Student: A tryptophan sits just past the end of a helix, in a site that spans that helix, a loop and a strand. The target is a DUF3303 domain-containing protein from Mycobacteriales, possibly just one domain of it, and the binder is a nanobody.

The target sequence: MKYVITWTVREGGSAAENEEAARRSLEVFARWTPAEGANFHQFLGRLDGTGGFAFVEADDPNDILDGPTKFGPFFEFHVYPVADIAVTTEAAQHAVEFRGSIS

The starting nanobody: QVQLVESGGALVQPGGSLRLSCAASGFRDTTLAWRWYRQAPGKEREWVAYIYAEGGRTSYEDSVKGRFTISRDDARNTVYLQMNSLKPEDTAVYYCAKLYLDSGGDLKLSWGQGTQVTVSS

Computed backbone of the complex, before any changes:
């Protein structure tokens, strides 16, 4: 199953507190082992320095949860289950047909 | 896939020194971090040290701070662990690991086969 995962830094303290949180997040990342069942593609950082994006494939939802749970104190995560655009386009076409059939 | 080969493990006396090396071979990639781990007989594998590719920031497990130094040679695609003031408690198989982005942009973690370090009088 395919997912888009986004995250943004949690900032709301002093500059010193934000710096310490950034330092801690890097320590966690340095020791983090990605879940074996998760294939991370397009692991990207935003150029404004506020977060990042990953495209991830995994069959077990626990492999998707691993990153957000371990990094949750430092980042606000959003996890979007996704499908190839052809799948969503076909569903949209069927929905148009359905609505047209009840008029 | 990156292949990692450790070397430099040996039998040494307490108080001695060793330098471990780990050379990566394979296709071009973007290294994010190098790590050393160790596994003593009958124990779980534990983290020892890491070094970031960018900026060269290092960190060490508490029991090795001040005694071990991780370093890298980007031109040779190699990471090192200089181990000084060795103690019997440091006896373990030492593994290197590399966190990297492959040519397709996929995040990968590769492990070496390990090298034996034995500290005994």
């Amino acid at each position: 199953m395919k997912y888009v995962i986004t995250w943004t830094v949690r900032e709301g303290g002093s500059a010193a507190e934000n710096e310490e949180a950034a330092r801690r997040s890097l320590e966690v990342f340095a020791r983090w082992t990605p879940a074996e069942g998760a294939n991370f593609h397009q692991f990207l950082g935003r150029l404004d320095g506020t977060g990042g994006f990953a495209f991830v494939e995994a069959d077990d939802p626990n492999d998707i949860l691993d990153g957000p749970t371990k990094f949750g104190p430092f980042f606000e995560f959003h996890v979007y289950p996704v499908a190839d655009i052809a799948v969503t386009t076909e569903a949209a076409q069927h929905a148009v047909e359905f609505r047209g059939s009840i008029s | 896939q990156v292949q990692l080969v450790e070397s430099g493990g040996a039998l040494v006396q307490p108080g001695g020194s060793l330098r471990l090396s780990c050379a990566a071979s394979g296709f071009r990639d973007t290294t994010l971090a190098w790590r050393w781990y160790r596994q003593a007989p009958g124990k779980e594998r534990e983290w020892v040290a890491y070094i970031y590719a960018e900026g060269g920031r290092t960190s060490y497990e508490d029991s090795v701070k001040g005694r071990f130094t991780i370093s890298r040679d980007d031109a040779r695609n190699t990471v090192y662990l200089q181990m000084n003031s060795l103690k019997p408690e440091d006896t373990a198989v030492y593994y290197c690991a590399k966190l990297y982005l492959d040519s397709g942009g996929d995040l990968k973690l590769s492990w070496g086969q390990g090298t034996q370090v034995t500290v005994s009088s």

How should I read the comparisons?

Tutor: The structures and the effects on binding all come from a prediction model, so treat them as plausible guesses and not as measurements. Each mutant is made from the best design so far, the template, and compared with it. Numbering is sequential along each chain and follows no antibody scheme.

Student: Leu101, in the binder's CDR3, only grazes the target's Phe43. What does L101Y do?

Tutor: Predicted affinity falls, and the starting design remains the template. The model cannot place this mutant with confidence. Tyrosine may be too bulky here, but so faint an original contact explains little.

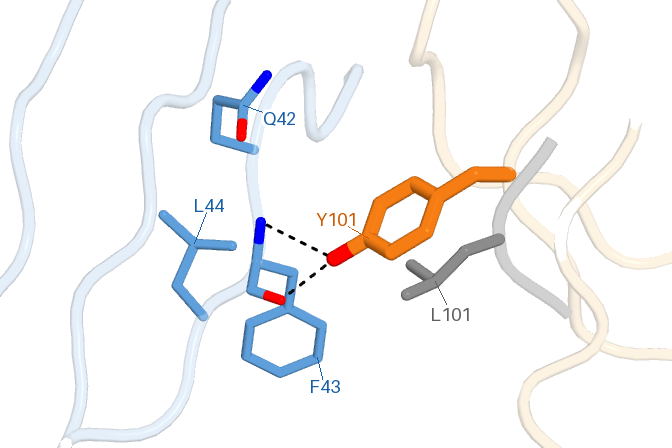
L101Y beside target Gln42, Phe43 and Leu44, with the old side chain gray, the new one orange and target residues blue. The close-ups each come from a single predicted structure, whose polar contacts are dashed; the text counts only contacts that most of the models share.

Student: Arg57 in CDR2 forms a salt bridge with target Glu27 and lies close to target Arg23. How does R57S fare?

Tutor: It ranks higher and becomes the template. Ser57 has no steady contact, but binder Tyr52 gains a hydrogen bond to the backbone of target Ala30, and binder Gly105 pairs its backbone with target Phe43. Relieving the repulsion between the arginines may be worth more than the salt bridge.

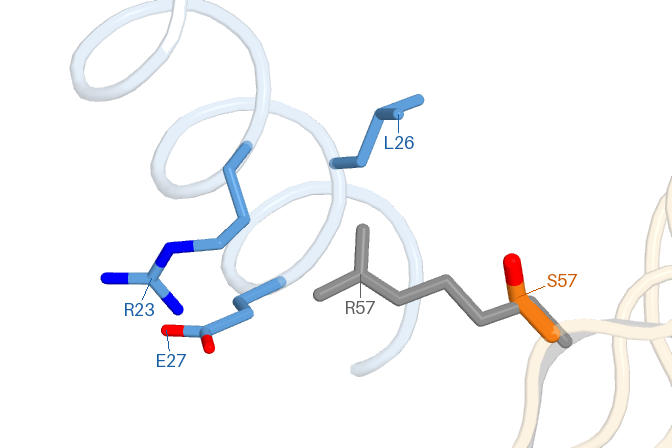
R57S with target Arg23, Leu26 and Glu27.

Student: With that serine making no lasting contact, what about S57Y?

Tutor: The substitution is predicted to be neutral, so serine stays. Tyrosine just brushes target Leu26, and the hydrogen bonds that came with serine disappear. This position seems to offer a large ring little to grip.

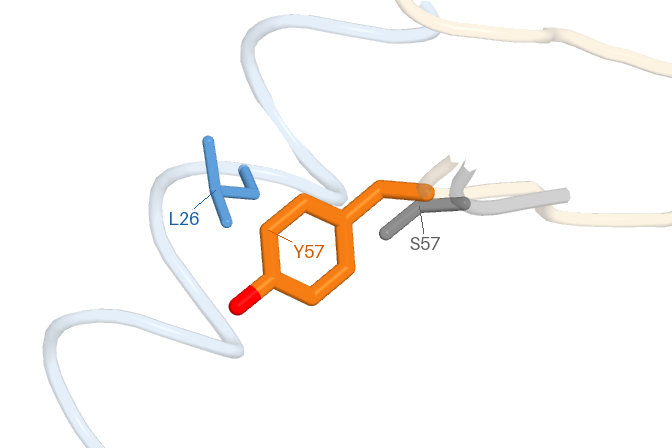
S57Y next to target Leu26.

Student: Asp106 in CDR3 lies against target His41 and hydrogen-bonds to it. What happens with D106F?

Tutor: There is a large predicted loss, and no reliable bound arrangement emerges. Phenylalanine both removes a polar group and adds bulk, and this mutant alone cannot say which matters.

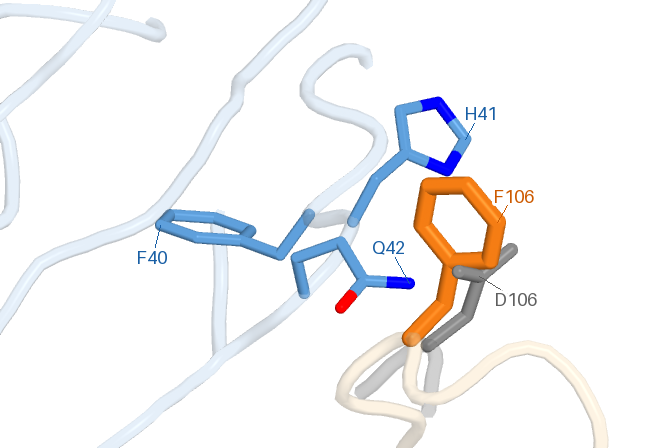
D106F laid onto the template's pose, with target Phe40, His41 and Gln42.

Student: Leu99, also in CDR3, rests on target Phe29 and Pro34. And L99F?

Tutor: Predicted affinity rises, and Phe99 joins Ser57 in the template. The ring keeps leucine's partners and also reaches Trp32, the target tryptophan you mentioned. A broader, flat hydrophobic side chain probably covers this patch of aromatic rings and proline more fully.

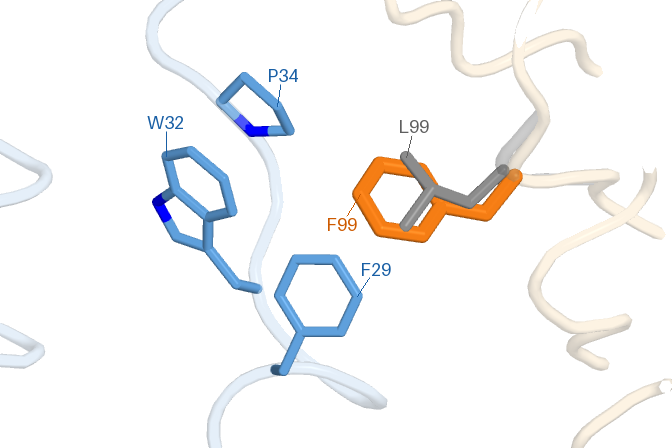
L99F among target Phe29, Trp32 and Pro34.

Student: So Phe99 now touches target Phe29, Trp32 and Pro34. Where does F99W rank?

Tutor: Far lower, so phenylalanine is kept. The model finds no convincing way to seat the mutant. The likely reading is a size limit, with room for a phenyl ring but not for tryptophan's fused rings.

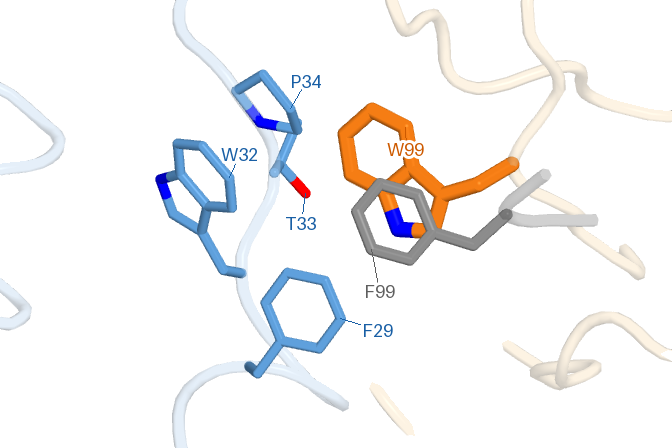
F99W laid onto the template's pose, with target Phe29, Trp32, Thr33 and Pro34.

Student: Binder Asp106 still has its hydrogen bond and packing with target His41. What does D106A give?

Tutor: A predicted gain, and it is carried forward. Alanine still lies against His41 without the hydrogen bond, while binder Gly105 loses a backbone bond it has in the preceding template, to target Gln42. Aspartate is costly to strip of water, and its bond may not repay that cost. Since the polar group is dispensable, bulk now looks like phenylalanine's problem here.

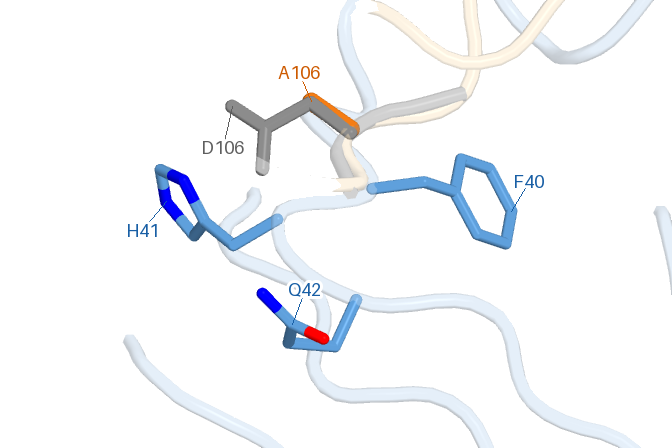
D106A with target Phe40, His41 and Gln42.

Student: Tyr52 in CDR2 covers Leu26, Phe29 and Ala30 on the target helix and hydrogen-bonds to the Leu26 backbone. How about Y52I?

Tutor: That mutant is less likely to bind, by the model, and is set aside. Isoleucine retains only the Ala30 contact. Shorter and lacking a hydroxyl, it presumably cannot span neighboring turns of the helix or anchor itself to the backbone.

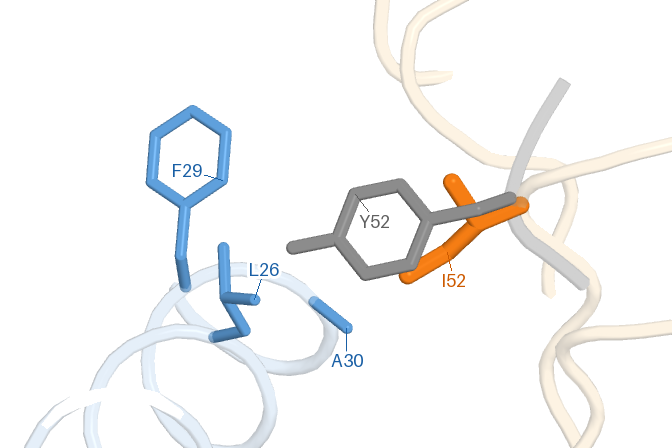
Y52I against target Leu26, Phe29 and Ala30.

Student: Gly105 in CDR3 lightly touches His41, Gln42 and Phe43 on the target strand. What comes of G105N?

Tutor: Predicted affinity falls sharply. Yet Asn105 bonds to the backbone of target Phe43 through both its backbone and its side chain. Binder Leu101 also settles on Phe43, and binder Tyr52 bonds to the target's Ala30 backbone. These contacts do not explain the loss. Perhaps the loop needs a backbone shape that only glycine adopts easily.

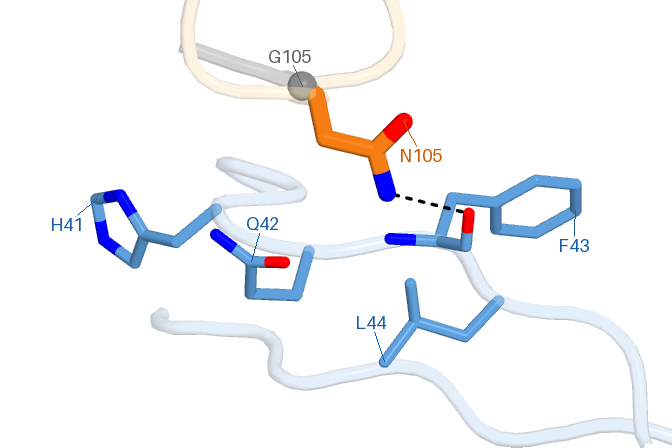
G105N alongside target His41, Gln42, Phe43 and Leu44.

Student: And G105T, replacing the same glycine where it skims the strand?

Tutor: It is predicted to be strongly deleterious. Threonine pairs its backbone with target Phe43, while neighboring binder Gly104 loses its backbone hydrogen bond to target Gln42. Threonine branches close to the main chain and restricts its angles, which fits the idea that the loop needs glycine's freedom.

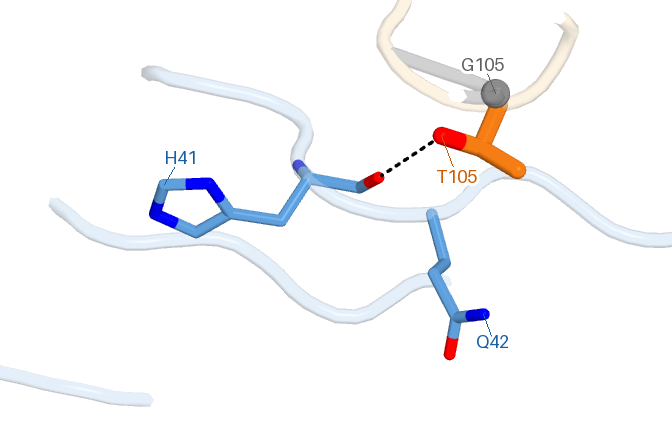
G105T near target His41 and Gln42.

Student: Arg35 in CDR1 hydrogen-bonds to the backbone of target Phe29, Ala30 and Trp32, and leans on target Arg31. What does R35E do?

Tutor: It ranks far lower, and the model cannot settle on a complex. Backbone carbonyls at the end of a helix carry partial negative charge and welcome a positive hydrogen-bond donor. Glutamate cannot donate those bonds and is probably repelled.

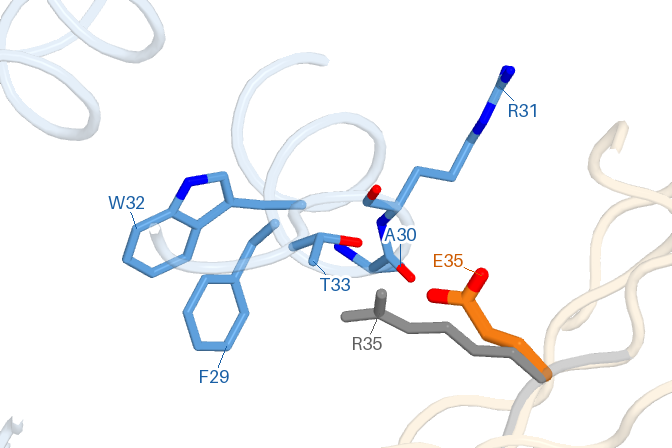
R35E laid onto the template's pose, with target Phe29 through Thr33.

Student: Leu107 in CDR3 nestles against target Trp32, Phe40 and Phe43, and pairs its backbone with Phe40. What about L107W?

Tutor: By the model, this mutant is much less likely to bind, and its placement is uncertain. Leucine probably already fills the space among those rings, so tryptophan could push the loop away and disrupt the backbone pairing too.

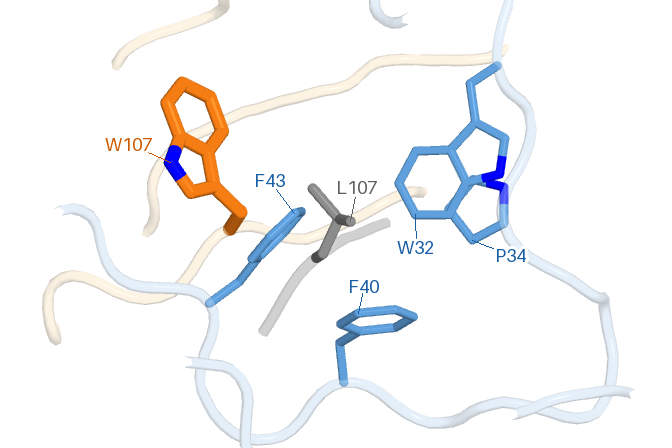
L107W among target Trp32, Pro34, Phe40 and Phe43.

Student: Further along CDR3, Leu109 sits against Thr33 in the target loop. How does L109K compare?

Tutor: It brings a large predicted loss, with no trustworthy pose to inspect. I would infer that this spot needs a nonpolar surface, and that lysine's charge would be partly buried without a suitable partner.

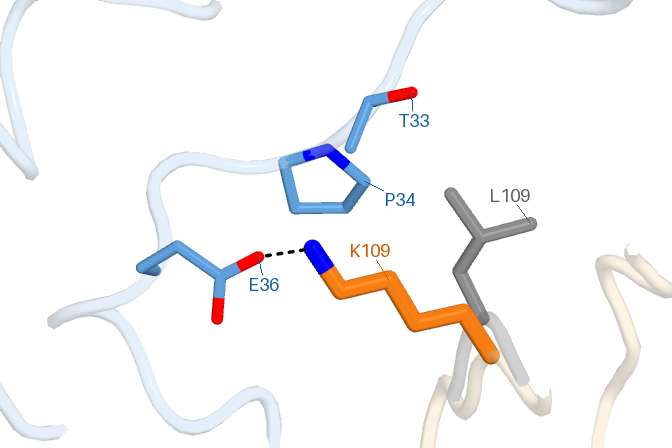
L109K with target Thr33, Pro34 and Glu36.

Student: Binder Gly104 uses its backbone to hydrogen-bond to target Gln42. What happens with G104N?

Tutor: Predicted affinity is about unchanged, and the template keeps glycine. Asparagine preserves that bond, and binder Tyr52 picks up its bond to the target's Ala30 backbone. The new side chain probably points toward solvent. Adjacent glycines need not be equally sensitive to the same substitution.

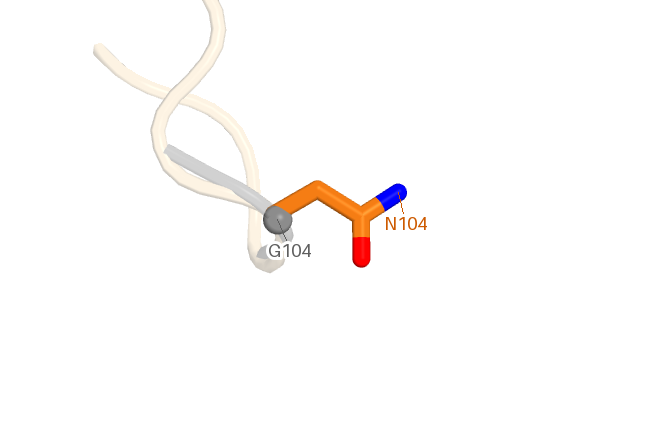
G104N, with no target residue close enough to be drawn.

Student: Back at binder Gly105, with its slight contact to target His41, Gln42 and Phe43, what does G105L give?

Tutor: A steep fall in predicted affinity. Leucine reaches target Leu44 and pairs its backbone with target Phe43, which binder Leu101 also packs against, but binder Gly104 loses its bond to target Gln42. Added hydrophobic contact apparently cannot make up for disturbing the loop.

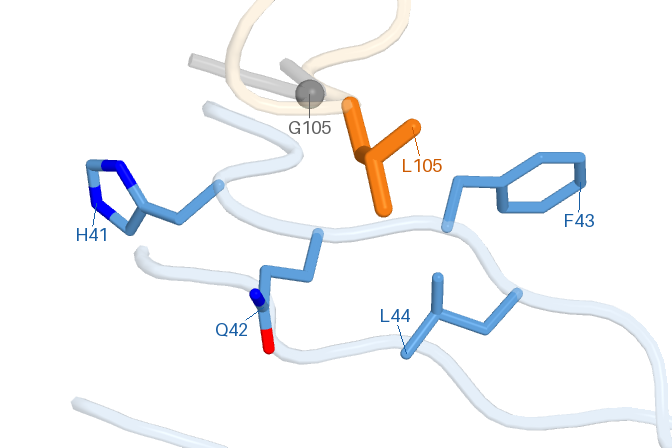
G105L alongside target His41, Gln42, Phe43 and Leu44.

Student: What about R35K? The binder's arginine bonds to the backbone of target Phe29, Ala30 and Trp32 and lies against target Arg31.

Tutor: It ranks about level with the template, which keeps arginine. Lysine holds the bonds to Ala30 and Trp32 but gives up the other contacts. Binder Tyr50 now touches target Glu27, and binder Tyr52 bonds to the Ala30 backbone. Set beside glutamate, this suggests that a long, positive donor is what counts.

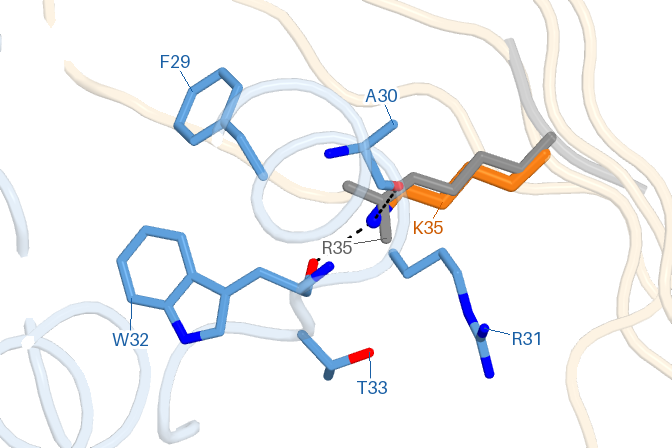
R35K with target Phe29 through Thr33.

Student: Ala33 in CDR1 has no consistent contact with the target. How does A33V do?

Tutor: It is predicted to be beneficial, and Val33 enters the template. Valine reaches target Ala30. Its extra methyl groups probably close a small gap over the helix, where the target's short side chain leaves room.

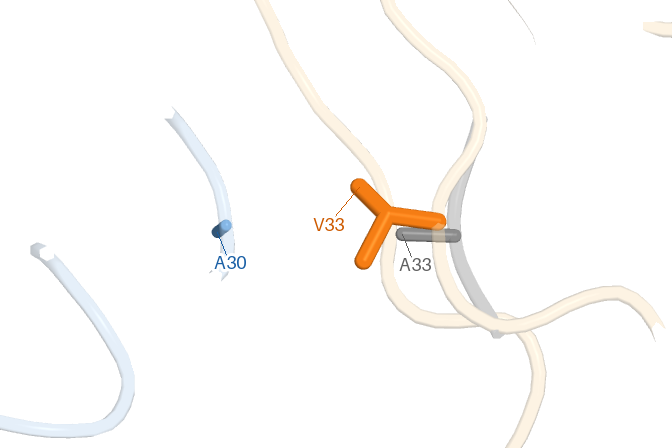
A33V next to target Ala30.

Student: In this template, binder Arg35 has the same backbone bonds at the helix end and still leans on target Arg31. What does R35T do?

Tutor: Predicted affinity falls. Threonine only grazes target Ala30, and binder Tyr50 trades target Arg31 for Glu27. Binder Val33 gains contact with target Phe29, and binder Ala106 pairs its backbone with target His41, evidently without making up the difference. Threonine seems too short to cap the helix, though it avoids the repulsion expected of glutamate.

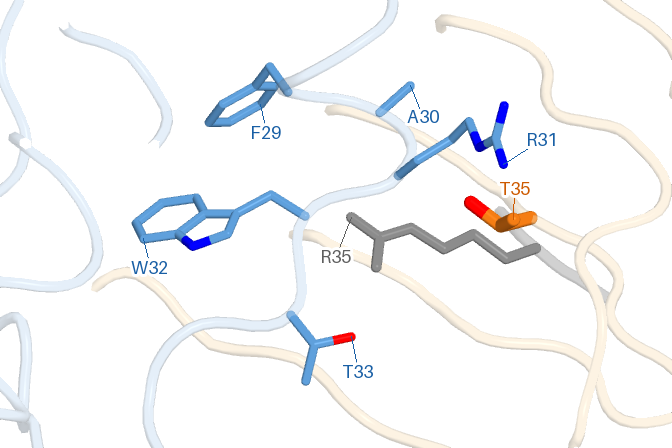
R35T with target Phe29 through Thr33.

Student: And G105R, at the binder glycine that brushes target His41, Gln42 and Phe43?

Tutor: It ranks lower, so glycine stays. Arginine makes the backbone bond with target Phe43, and binder Gly104 again loses its bond to target Gln42. The predicted loss is milder than with the smaller replacements, though the template differs. That points to backbone freedom more than to simple crowding.

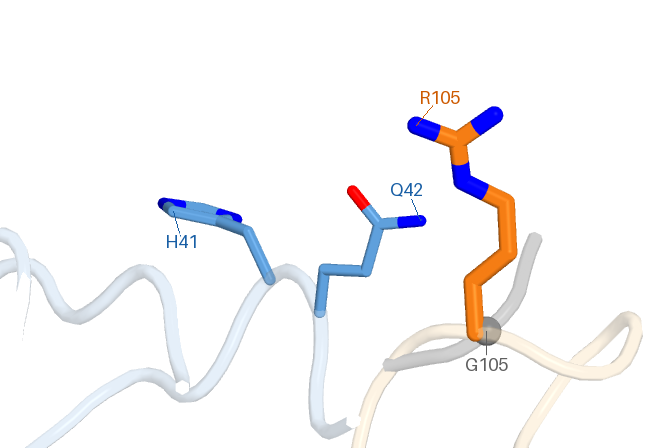
G105R near target His41 and Gln42.

Student: Which design ranks highest overall?

Tutor: The one carrying A33V/R57S/L99F/D106A. It ranks far above the start, and its interface is predicted with confidence.

Its sequence: QVQLVESGGALVQPGGSLRLSCAASGFRDTTLVWRWYRQAPGKEREWVAYIYAEGGSTSYEDSVKGRFTISRDDARNTVYLQMNSLKPEDTAVYYCAKFYLDSGGALKLSWGQGTQVTVSS

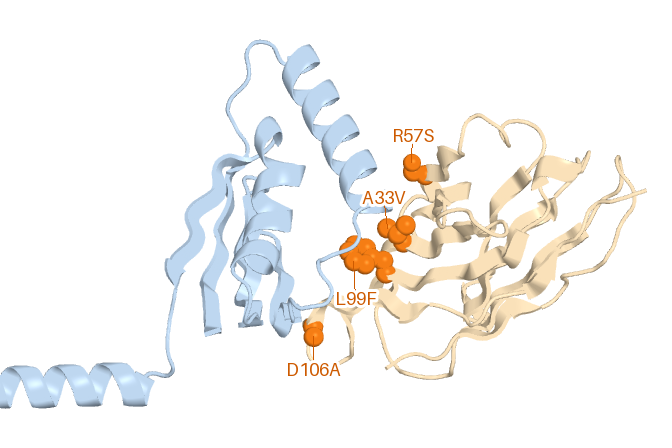
The whole final complex, with the target pale blue, the binder pale orange and the side chains of A33V/R57S/L99F/D106A as orange spheres.

Student: So what does this target want from a binder?

Tutor: Along the target helix, the predictions favor close packing from binder Val33 and Tyr52, whose hydroxyl also reaches the backbone. Binder Leu32, Trp47 and Tyr50 touch the helix too, though no mutant tests them. At the helix end, the predictions favor a long, positive donor at binder position 35, either arginine or lysine.

Over the target's loop and aromatic rings, they favor hydrophobic side chains of fitting size: binder Phe99 against target Phe29, Trp32 and Pro34, binder Leu107 against target Phe40 and Phe43, and binder Leu109 against target Thr33. Beside the strand they favor small binder residues, glycine at 105 and alanine at 106. At binder position 57, an uncharged residue ranks above arginine.

In the binder, the predictions argue against tryptophan at 99 or 107, tyrosine at 101, phenylalanine at 106, isoleucine at 52, lysine at 109, and a short or acidic side chain at 35. They also disfavor every replacement tried for Gly105, even those that add contacts.